Side-chain swaps in a nanobody against an actinomycete acyl dehydratase

The target, an acyl dehydratase from Actinomycetes, or possibly one domain of it: MGITRTATHTFSSEQIDVCARLTGDLGAHHMGGHGDRRMAQGALTLTAVPLLAEPGVHMRKLSFTFLAPVFAGDTVTATVSVQEAEQAPDVPDGHVVLDCEVRVAGDDGAPVLAGTGVAELPRELFAELTREGS

The starting nanobody (VHH): EVQLVESGGGLVQPGGSLTLSCAASGFTFSRNWMAWYRQAPGKKRELVAGISTFGYKNYMDSVKGRFTISRDNAKNSVYLQMNSLRAEDTAVYYCAAENLSGDFTSYWGQGTLVTVSS

Structure prediction before any mutation:
């Protein structure tokens, strides 16, 4: 059993500032200057991915590669595909574990971030999310 | 040696249909996200359709309902069924493979031309 979700997001300079303060990533290319486009942090681009931050979802593992820069004002398309894992250790009663594939792409469809993950959530919540995807 | 070989392109009238095929070798096909991209002259390349290692599909908005991506892991092949073709679908279509796990890798075919013209 599994599902795929796609979402779009446009990153603002304000979000880049918030991310810089939270992560301590204050490099000049993130903080802006005259005439320069501000680059989003790699961690910020991950926030475009749907499903993984839903209340009740616990990410057991997330592994990804940053492939291209994203700048303030850019729009990305994030896709997550999930499927119940065939084998998973230590699954609480009433929970499921999902294998995840994550891809964030620019306006030309080229990947800016790609990776995989393992998520855990209540089975009832997963059933609800699969119904909403219809 | 990694190879992605597209076929099935050609000249077709508006409203017609084509099936593109991509035969893959030299890598573990079932572990790769597969996709079709297209590029028309003077335009940026764009992702047309993708299919996950789990078989879940995604499409650009302008082709939804007209195009279907599919994969056959036993034959190491990915397909694009194109129906209700329009002049704006004219492009070179590229097959691509992406390994999303570990260190990212990607491979590209040489492309097949699709021309939709009266």
């Amino acid at each position: 059993m599994g599902i795929t979700r796609t979402a779009t997001h446009t990153f603002s300079s304000e979000q880049i500032d918030v991310c810089a303060r939270l992560t301590g990533d204050l490099g000049a290319h993130h903080m802006g200057g005259h005439g320069d486009r501000r680059m989003a942090q790699g961690a910020l681009t991950l926030t475009a991915v749907p499903l993984l931050a839903e209340p009740g979802v616990h990410m057991r593992k997330l592994s990804f590669t940053f492939l291209a820069p994203v700048f303030a004002g850019d729009t990305v398309t994030a896709t997550v595909s999930v499927q119940e894992a065939e084998q998973a250790p230590d699954v609480p009663d009433g929970h499921v574990v999902l294998d995840c594939e994550v891809r964030v792409a620019g306006d030309d469809g080229a990947p800016v971030l790609a990776g995989t993950g393992v998520a855990e959530l209540p089975r009832e919540l997963f059933a609800e999310l699969t119904r909403e995807g219809s | 040696e990694v190879q992605l070989v597209e076929s099935g392109g050609g000249l077709v009238q508006p409203g017609g249909s084509l099936t593109l095929s991509c035969a893959a070798s030299g890598f573990t096909f079932s572990r790769n996200w597969m996709a079709w991209y297209r590029q028309a002259p003077g335009k940026k390349r764009e992702l047309v359709a993708g299919i996950s290692t789990f078989g879940y599909k995604n499409y650009m908005d302008s082709v939804k309902g007209r195009f279907t991506i599919s994969r056959d892991n036993a034959k190491n092949s990915v397909y694009l069924q194109m129906n209700s073709l329009r002049a704006e679908d004219t492009a070179v279509y590229y097959c691509a493979a992406e390994n999303l796990s570990g260190d990212f890798t990607s491979y590209w075919g040489q492309g097949t031309l699709v021309t939709v013209s009266s």

The site was a face of β-strands with loops at its edges. Target Glu101 and Arg103 lay on the strands, where the nanobody's binding loops (CDR1, CDR2 and CDR3) converged, while its framework met the target loop from Asp107 to Gly109. Residues are numbered sequentially along each chain, not by an antibody scheme.

The structures and binding effects described here, however plausible, were computed and not measured. Each design carried one swap and was compared with its parent, the best design up to that point.

1. The first design put lysine in place of Phe54, a CDR2 residue whose ring rested against target Ser81, Val82, Gln83, Asp99 and Glu101. Predicted affinity fell sharply, and no reliable bound arrangement emerged. The nearby acids might seem to invite a positive charge, but a flexible lysine probably could not replace the broad, flat surface of the ring.

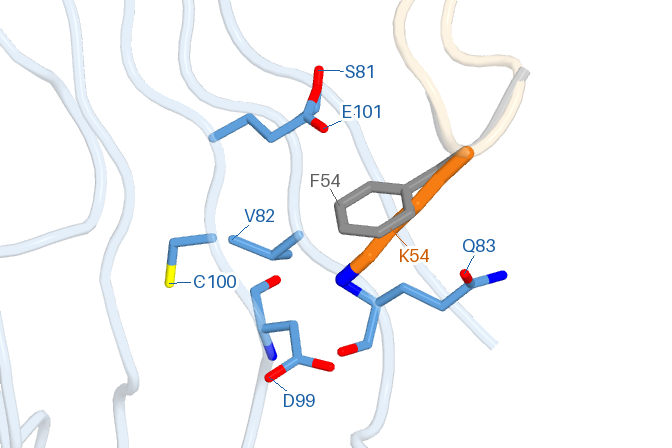
Lysine (orange) in place of Phe54 (gray), overlaid on the parent's pose, with target Ser81 to Gln83 and Asp99 to Glu101 in blue. Throughout, dashed lines are the polar contacts of just the one model drawn; the discussion ignores those that don't recur across predictions.

2. Next came histidine in place of Ser52, which sat in CDR2 and only grazed target Ser81 and Glu101. The swap was predicted to be strongly deleterious. The nanobody could not be placed with confidence, perhaps because a ring did not fit where serine had. A residue with little contact may still have little room around it.

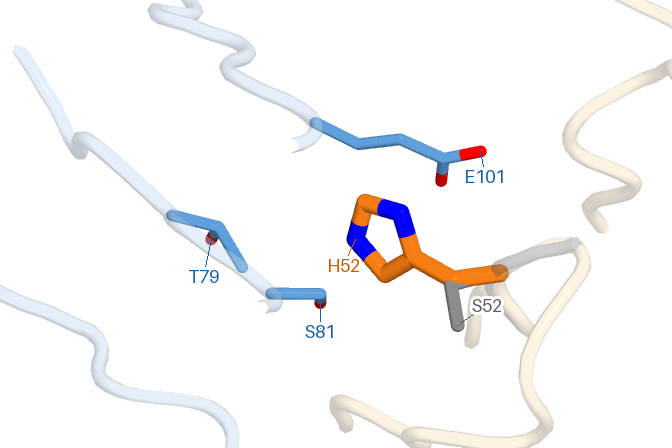
Histidine in place of Ser52, overlaid on the parent's pose, with target Thr79, Ser81 and Glu101.

3. In CDR3, methionine was tried in place of Ser101, which lightly brushed target Thr116. This design was far inferior by the score and gave no dependable model of the complex. The longer side chain may have crowded the loop, although so faint an original contact offered little explanation.

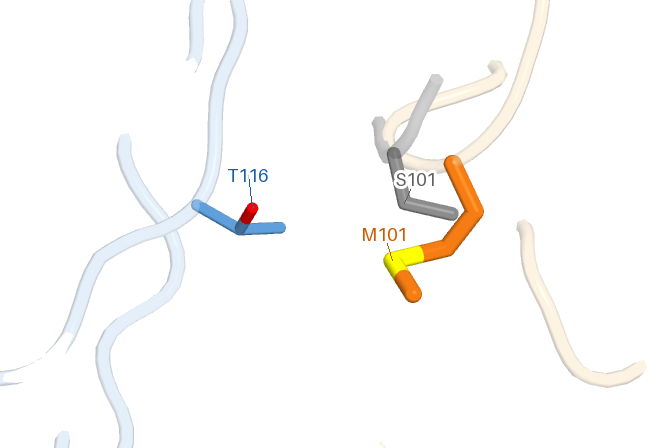
Methionine in place of Ser101, beside target Thr116.

4. Threonine went in place of Lys57, a CDR2 residue in marginal contact with target Thr4. Predicted affinity rose, and this design became the parent. Threonine made equally little contact with Thr4, so the interface did not explain the gain. One possibility is that this β-branched residue, which favors extended backbones, steadied the end of CDR2.

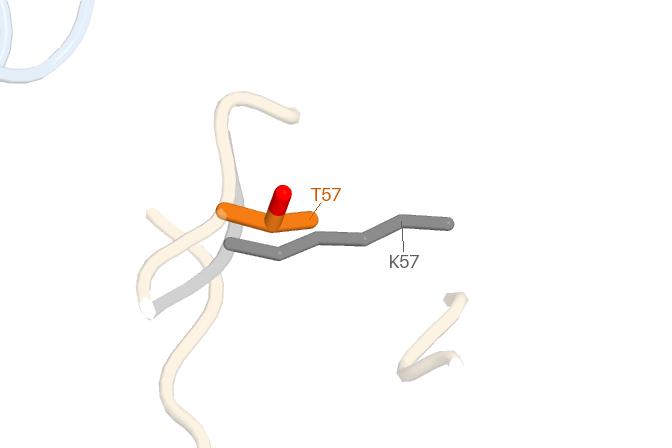
Threonine in place of Lys57, with no target residue close enough to be drawn.

5. This design carried tyrosine in place of Ser52, the CDR2 residue just within reach of target Ser81 and Glu101. Predicted binding was greatly reduced, and the position of the nanobody became uncertain. Tyrosine kept a hydroxyl group but mounted it on a large ring. Together with the histidine result, this suggested that the space suited a small side chain.

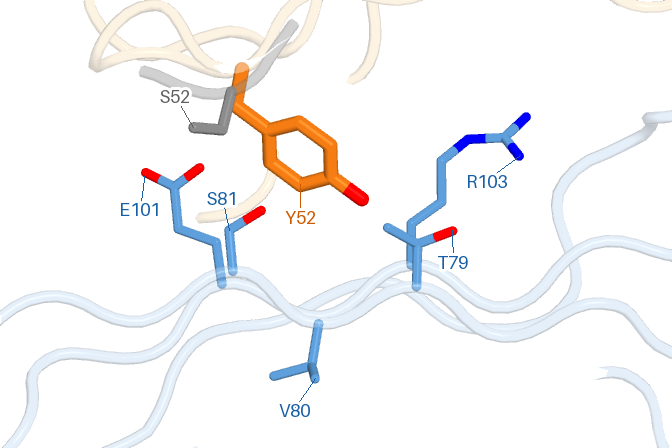
Tyrosine in place of Ser52, with target Thr79, Val80, Ser81, Glu101 and Arg103.

6. Serine was put in place of Gly102, which skimmed target Thr65 from CDR3. The swap was predicted to be beneficial and was carried forward alongside Thr57. Serine itself made only light contact with target Ser63 and Thr65. Elsewhere, binder Leu100 gained a backbone-to-backbone hydrogen bond with target Gly115, and binder Tyr56 gained a hydrogen bond to target Gln83. Serine is less flexible than glycine and may have helped by settling the loop against the strands.

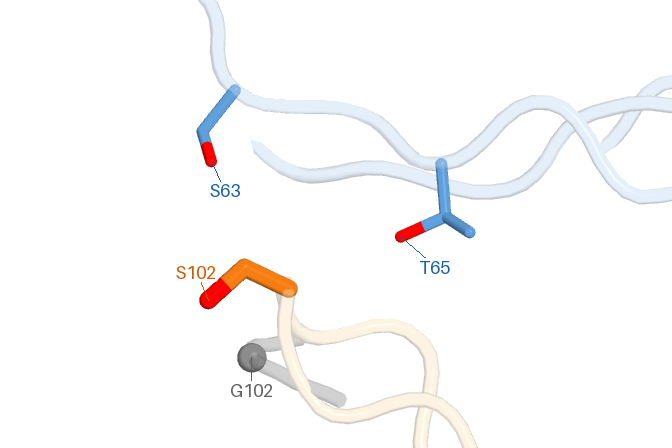
Serine in place of Gly102, near target Ser63 and Thr65.

7. Methionine was tested in place of Phe54, whose ring covered target Ser81 to Gln83 along with Asp99 and Glu101. The design was far inferior to its parent by the score, and no convincing complex was obtained. Methionine is hydrophobic but, like lysine, narrow and flexible. The shared outcome suggested that this patch needed the shape of the ring as well as its nonpolar character.

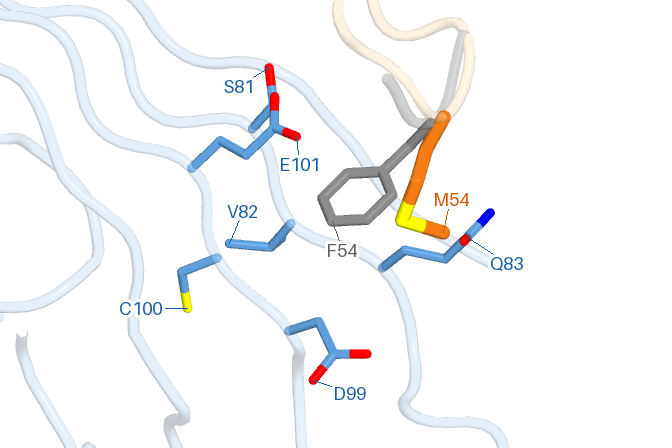
Methionine in place of Phe54, overlaid on the parent's pose, with target Ser81 to Gln83 and Asp99 to Glu101.

8. Leucine went in place of Thr57, at the fringe of the interface near target Thr4. Predicted affinity dropped steeply, leaving no well-defined binding mode. Contacts again offered no explanation. Leucine, like the original lysine, lacks a β-branch, so the result was compatible with threonine supporting the local backbone.

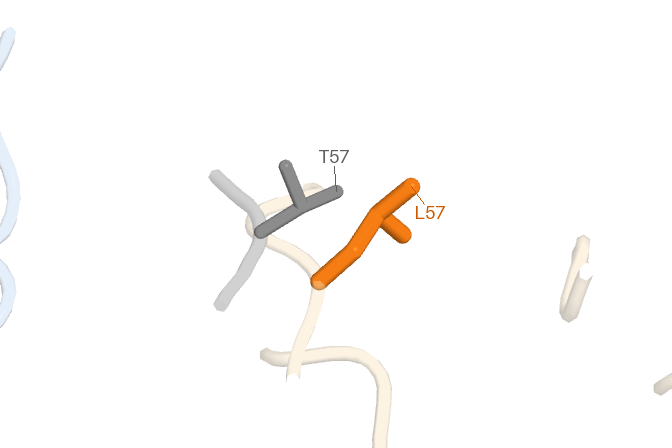
Leucine in place of Thr57, with no target residue near enough to be shown.

9. The next swap was histidine in place of Thr53. This CDR2 threonine lay against target Glu101 and hydrogen-bonded to it through both backbone and side chain. The change was predicted to be very harmful, and the model gave no trustworthy placement. Histidine can form hydrogen bonds too, but its ring was probably too bulky to reproduce this close arrangement.

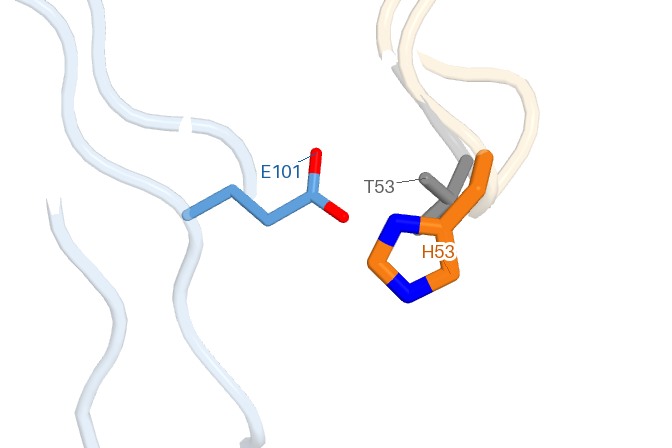
Histidine in place of Thr53, overlaid on the parent's pose, with target Glu101.

10. In CDR1, glutamate was put in place of Trp33, whose indole ring leaned on target Arg103. Predicted binding was severely reduced. No salt bridge could be inferred, because the complex was too uncertain. An aromatic face suits the flat, charged end of an arginine, and glutamate probably gave up that fit while bringing a negative charge near target Glu101.

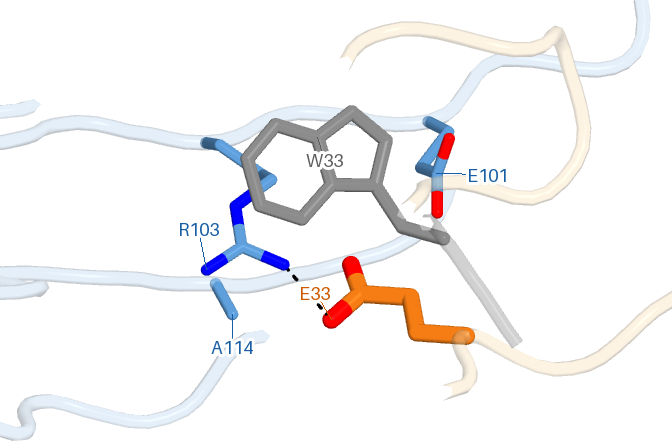
Glutamate in place of Trp33, with target Glu101, Arg103 and Ala114.

11. Serine was tried in place of Thr53, which held target Glu101 by hydrogen bonding and packing. Predicted affinity fell, and the parent was retained. Serine preserved the hydrogen bonds but lost the packing, presumably for want of threonine's methyl group. Binder Tyr56 also left target Gln83 for Thr4, while binder Leu47 gained contacts with target Asp108 and Gly109, so the cost may not have been purely local.

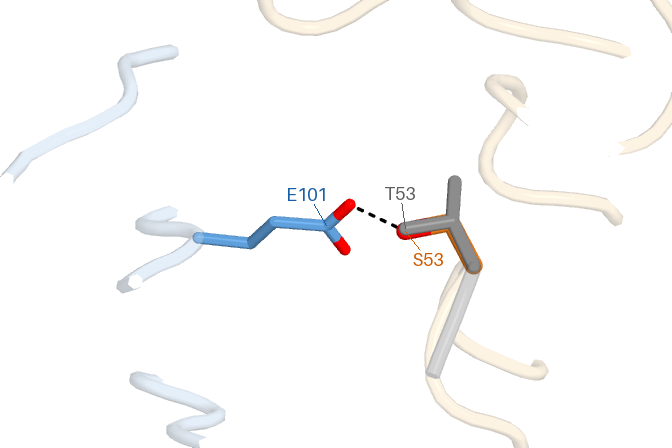
Serine in place of Thr53, beside target Glu101.

12. Glycine went in place of Tyr56. This CDR2 tyrosine lay against target Gly2 and Gln83, hydrogen-bonding to Gln83 and to the backbone of Gly2. The design was superior by the score and became the parent, now carrying Gly56, Thr57 and Ser102. Glycine only grazed target Gly2, Thr4 and Ser81, but binder Phe54 gained a backbone-to-backbone hydrogen bond with Gly2 and contact with target Cys100. The bond between binder Leu100 and target Gly115 was lost. Removing the tyrosine, or allowing a backbone turn that suits glycine, may have let Phe54 sit more closely.

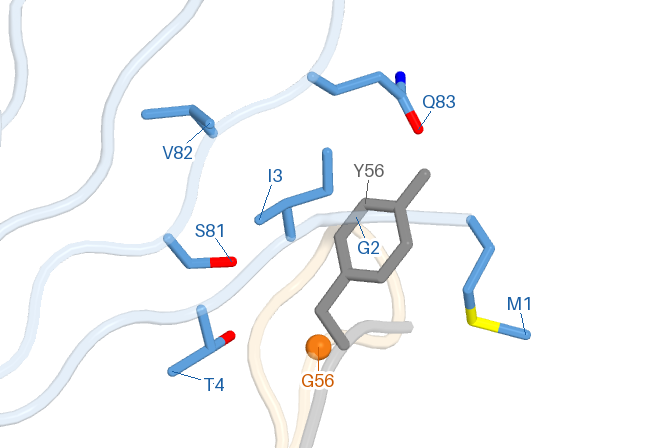
Glycine in place of Tyr56, with target Met1 to Thr4 and Ser81 to Gln83.

13. Serine in place of Thr53 was tested on this new parent, where threonine still pressed against target Glu101 and hydrogen-bonded to it. The swap was predicted to be neutral, and threonine stayed. Serine again kept the hydrogen bonds without the packing, but this time no other contacts changed. The earlier penalty may therefore have depended on Tyr56, an example of how one swap can behave differently in different parents.

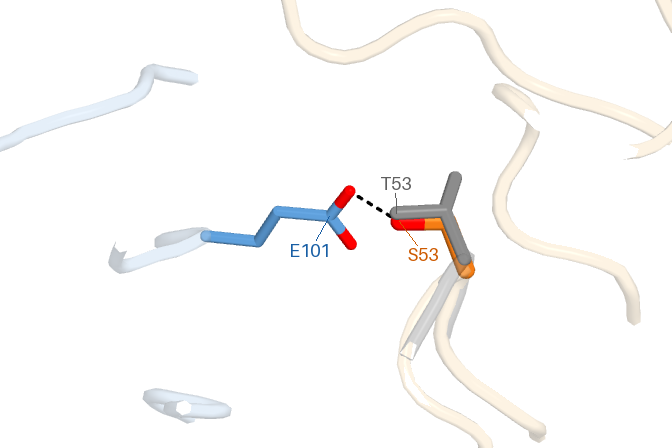
Serine in place of Thr53 in the Gly56 parent, beside target Glu101.

14. Arginine was put in place of Leu100, a CDR3 residue nestled against target Glu101 and Ala114. Predicted affinity fell a long way. Arginine still touched Glu101 and formed hydrogen bonds to the backbones of target Val102 and Gly115, and binder Trp33 made wider contact. However, the packing against Ala114 disappeared, as did that of binder Phe104 on target Pro111 and binder Asn58 on target Thr79. The new bonds probably could not repay the lost packing and the cost of partly burying a charge.

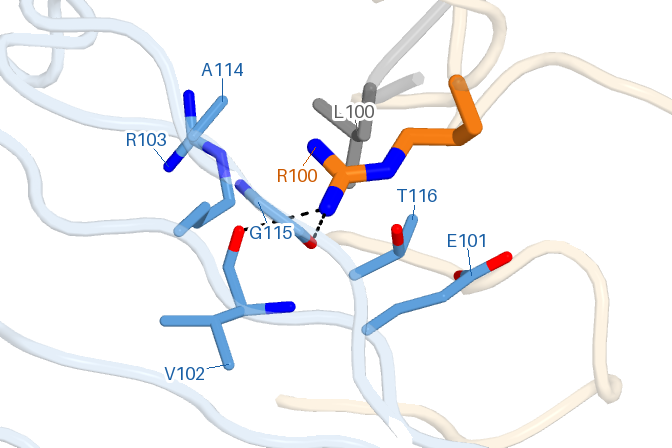
Arginine in place of Leu100, with target Glu101 to Arg103 and Ala114 to Thr116.

15. This design had glycine in place of Ser101, which made glancing contact with target Thr65 and Thr116. Predicted binding was essentially unchanged, and the swap was not carried forward. Glycine brushed the same residues. The serine hydroxyl thus seemed to add little, although the methionine design suggested that the position needed to stay small.

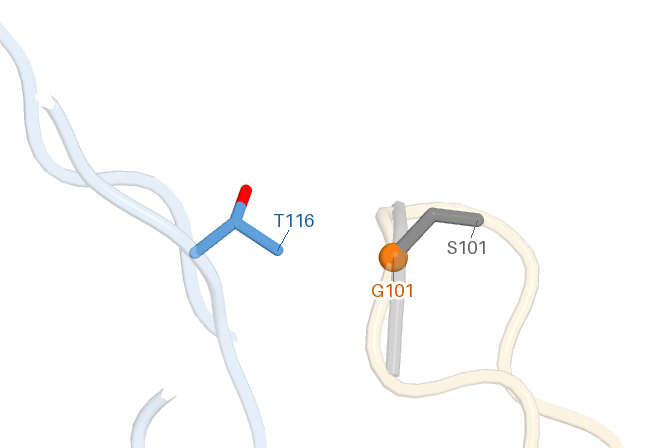
Glycine in place of Ser101, near target Thr116.

16. Leucine went in place of Thr53, the hydrogen-bonding and packing partner of target Glu101. This was predicted to be highly deleterious. Leucine made no hydrogen bond to Glu101 and hardly touched it. Binder Phe54 also lost contact with Glu101, binder Asn58 left target Thr79, and the salt bridge from framework Lys44 to target Asp107 broke, although binder Leu47 gained contacts on that same loop. Across the swaps at position 53, a small side chain with a hydroxyl appeared to be what suited the glutamate.

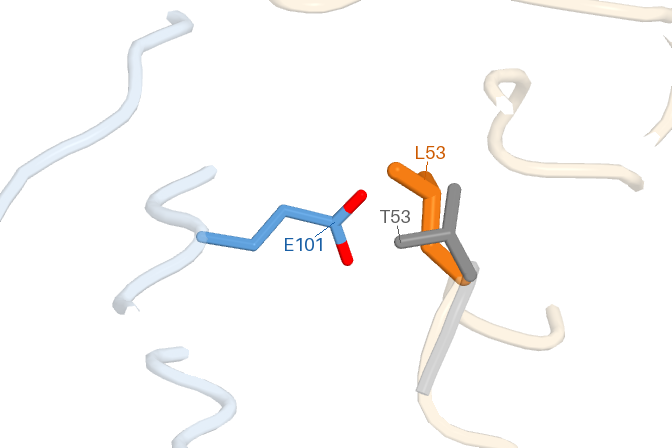
Leucine in place of Thr53, beside target Glu101.

17. Valine was tested in place of Glu98, the CDR3 residue that formed a salt bridge with target Arg103. By the score, the design was far inferior, and its binding mode could not be established. Short and nonpolar, valine probably left the arginine without a countercharge from the binder.

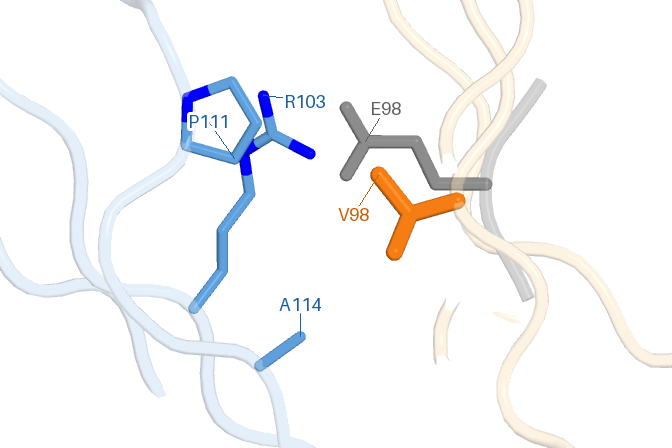
Valine in place of Glu98, with target Arg103, Pro111 and Ala114.

18. Threonine was then put in place of Glu98, the same charged partner of target Arg103. Predicted binding was much reduced. Threonine scarcely reached target Arg103 and Ala114. Binder Leu100 lost its packing against Ala114, and binder Phe104 came away from target Leu67 and Pro111, while binder Trp33 spread onto target Thr79, Ser81 and Glu101. Polarity alone seemed insufficient: the length and charge of glutamate may also have held the rest of CDR3 in position.

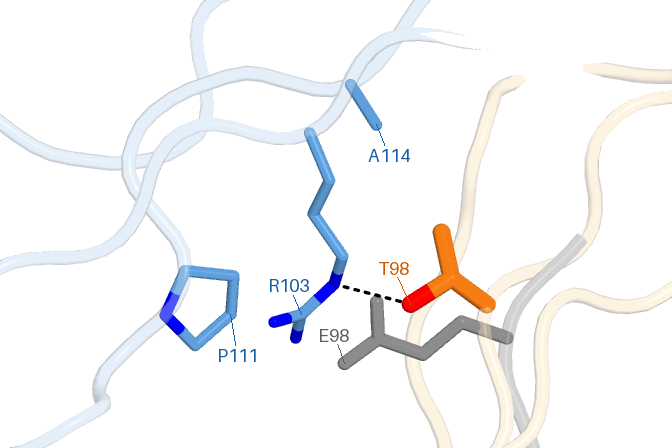
Threonine in place of Glu98, with target Arg103, Pro111 and Ala114.

The best design overall was design 12, with glycine in place of Tyr56, threonine in place of Lys57 and serine in place of Gly102. It was far superior to the start by the score, and its interface was predicted with moderate confidence.

Its sequence: EVQLVESGGGLVQPGGSLTLSCAASGFTFSRNWMAWYRQAPGKKRELVAGISTFGGTNYMDSVKGRFTISRDNAKNSVYLQMNSLRAEDTAVYYCAAENLSSDFTSYWGQGTLVTVSS

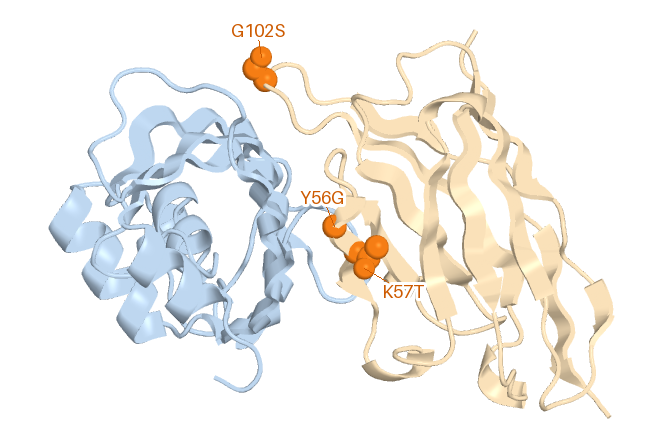
The whole final complex, with the target in pale blue, the nanobody in pale orange and the side chains that differ from the start as orange spheres.

Against this target, the predictions favored a binder built around target Glu101 and Arg103. Glu101 was best met by a small hydroxyl-bearing residue at binder position 53, with threonine more dependable than serine, and by nonpolar Leu100, which also reached target Ala114. Arg103 was best met by the aromatic face of Trp33 and the negative charge of Glu98. The ring of binder Phe54 was preferred over flexible chains for covering the neighboring strands. Binder Tyr37 and Lys44 engaged the target's Asp107 to Gly109 loop, and Phe104 covered target Leu67, Pro111 and Ala114, but no swap tested these positions.

Around those anchors, the predictions favored compact residues: serine at 52, which hydrogen-bonded to target Ser81 in the final model, glycine at 56, threonine at 57, serine or glycine at 101, and serine at 102. They disfavored added bulk at 52, 53, 57 and 101, a charge in place of the packing residues at 33, 54 and 100, and loss of the acid at 98.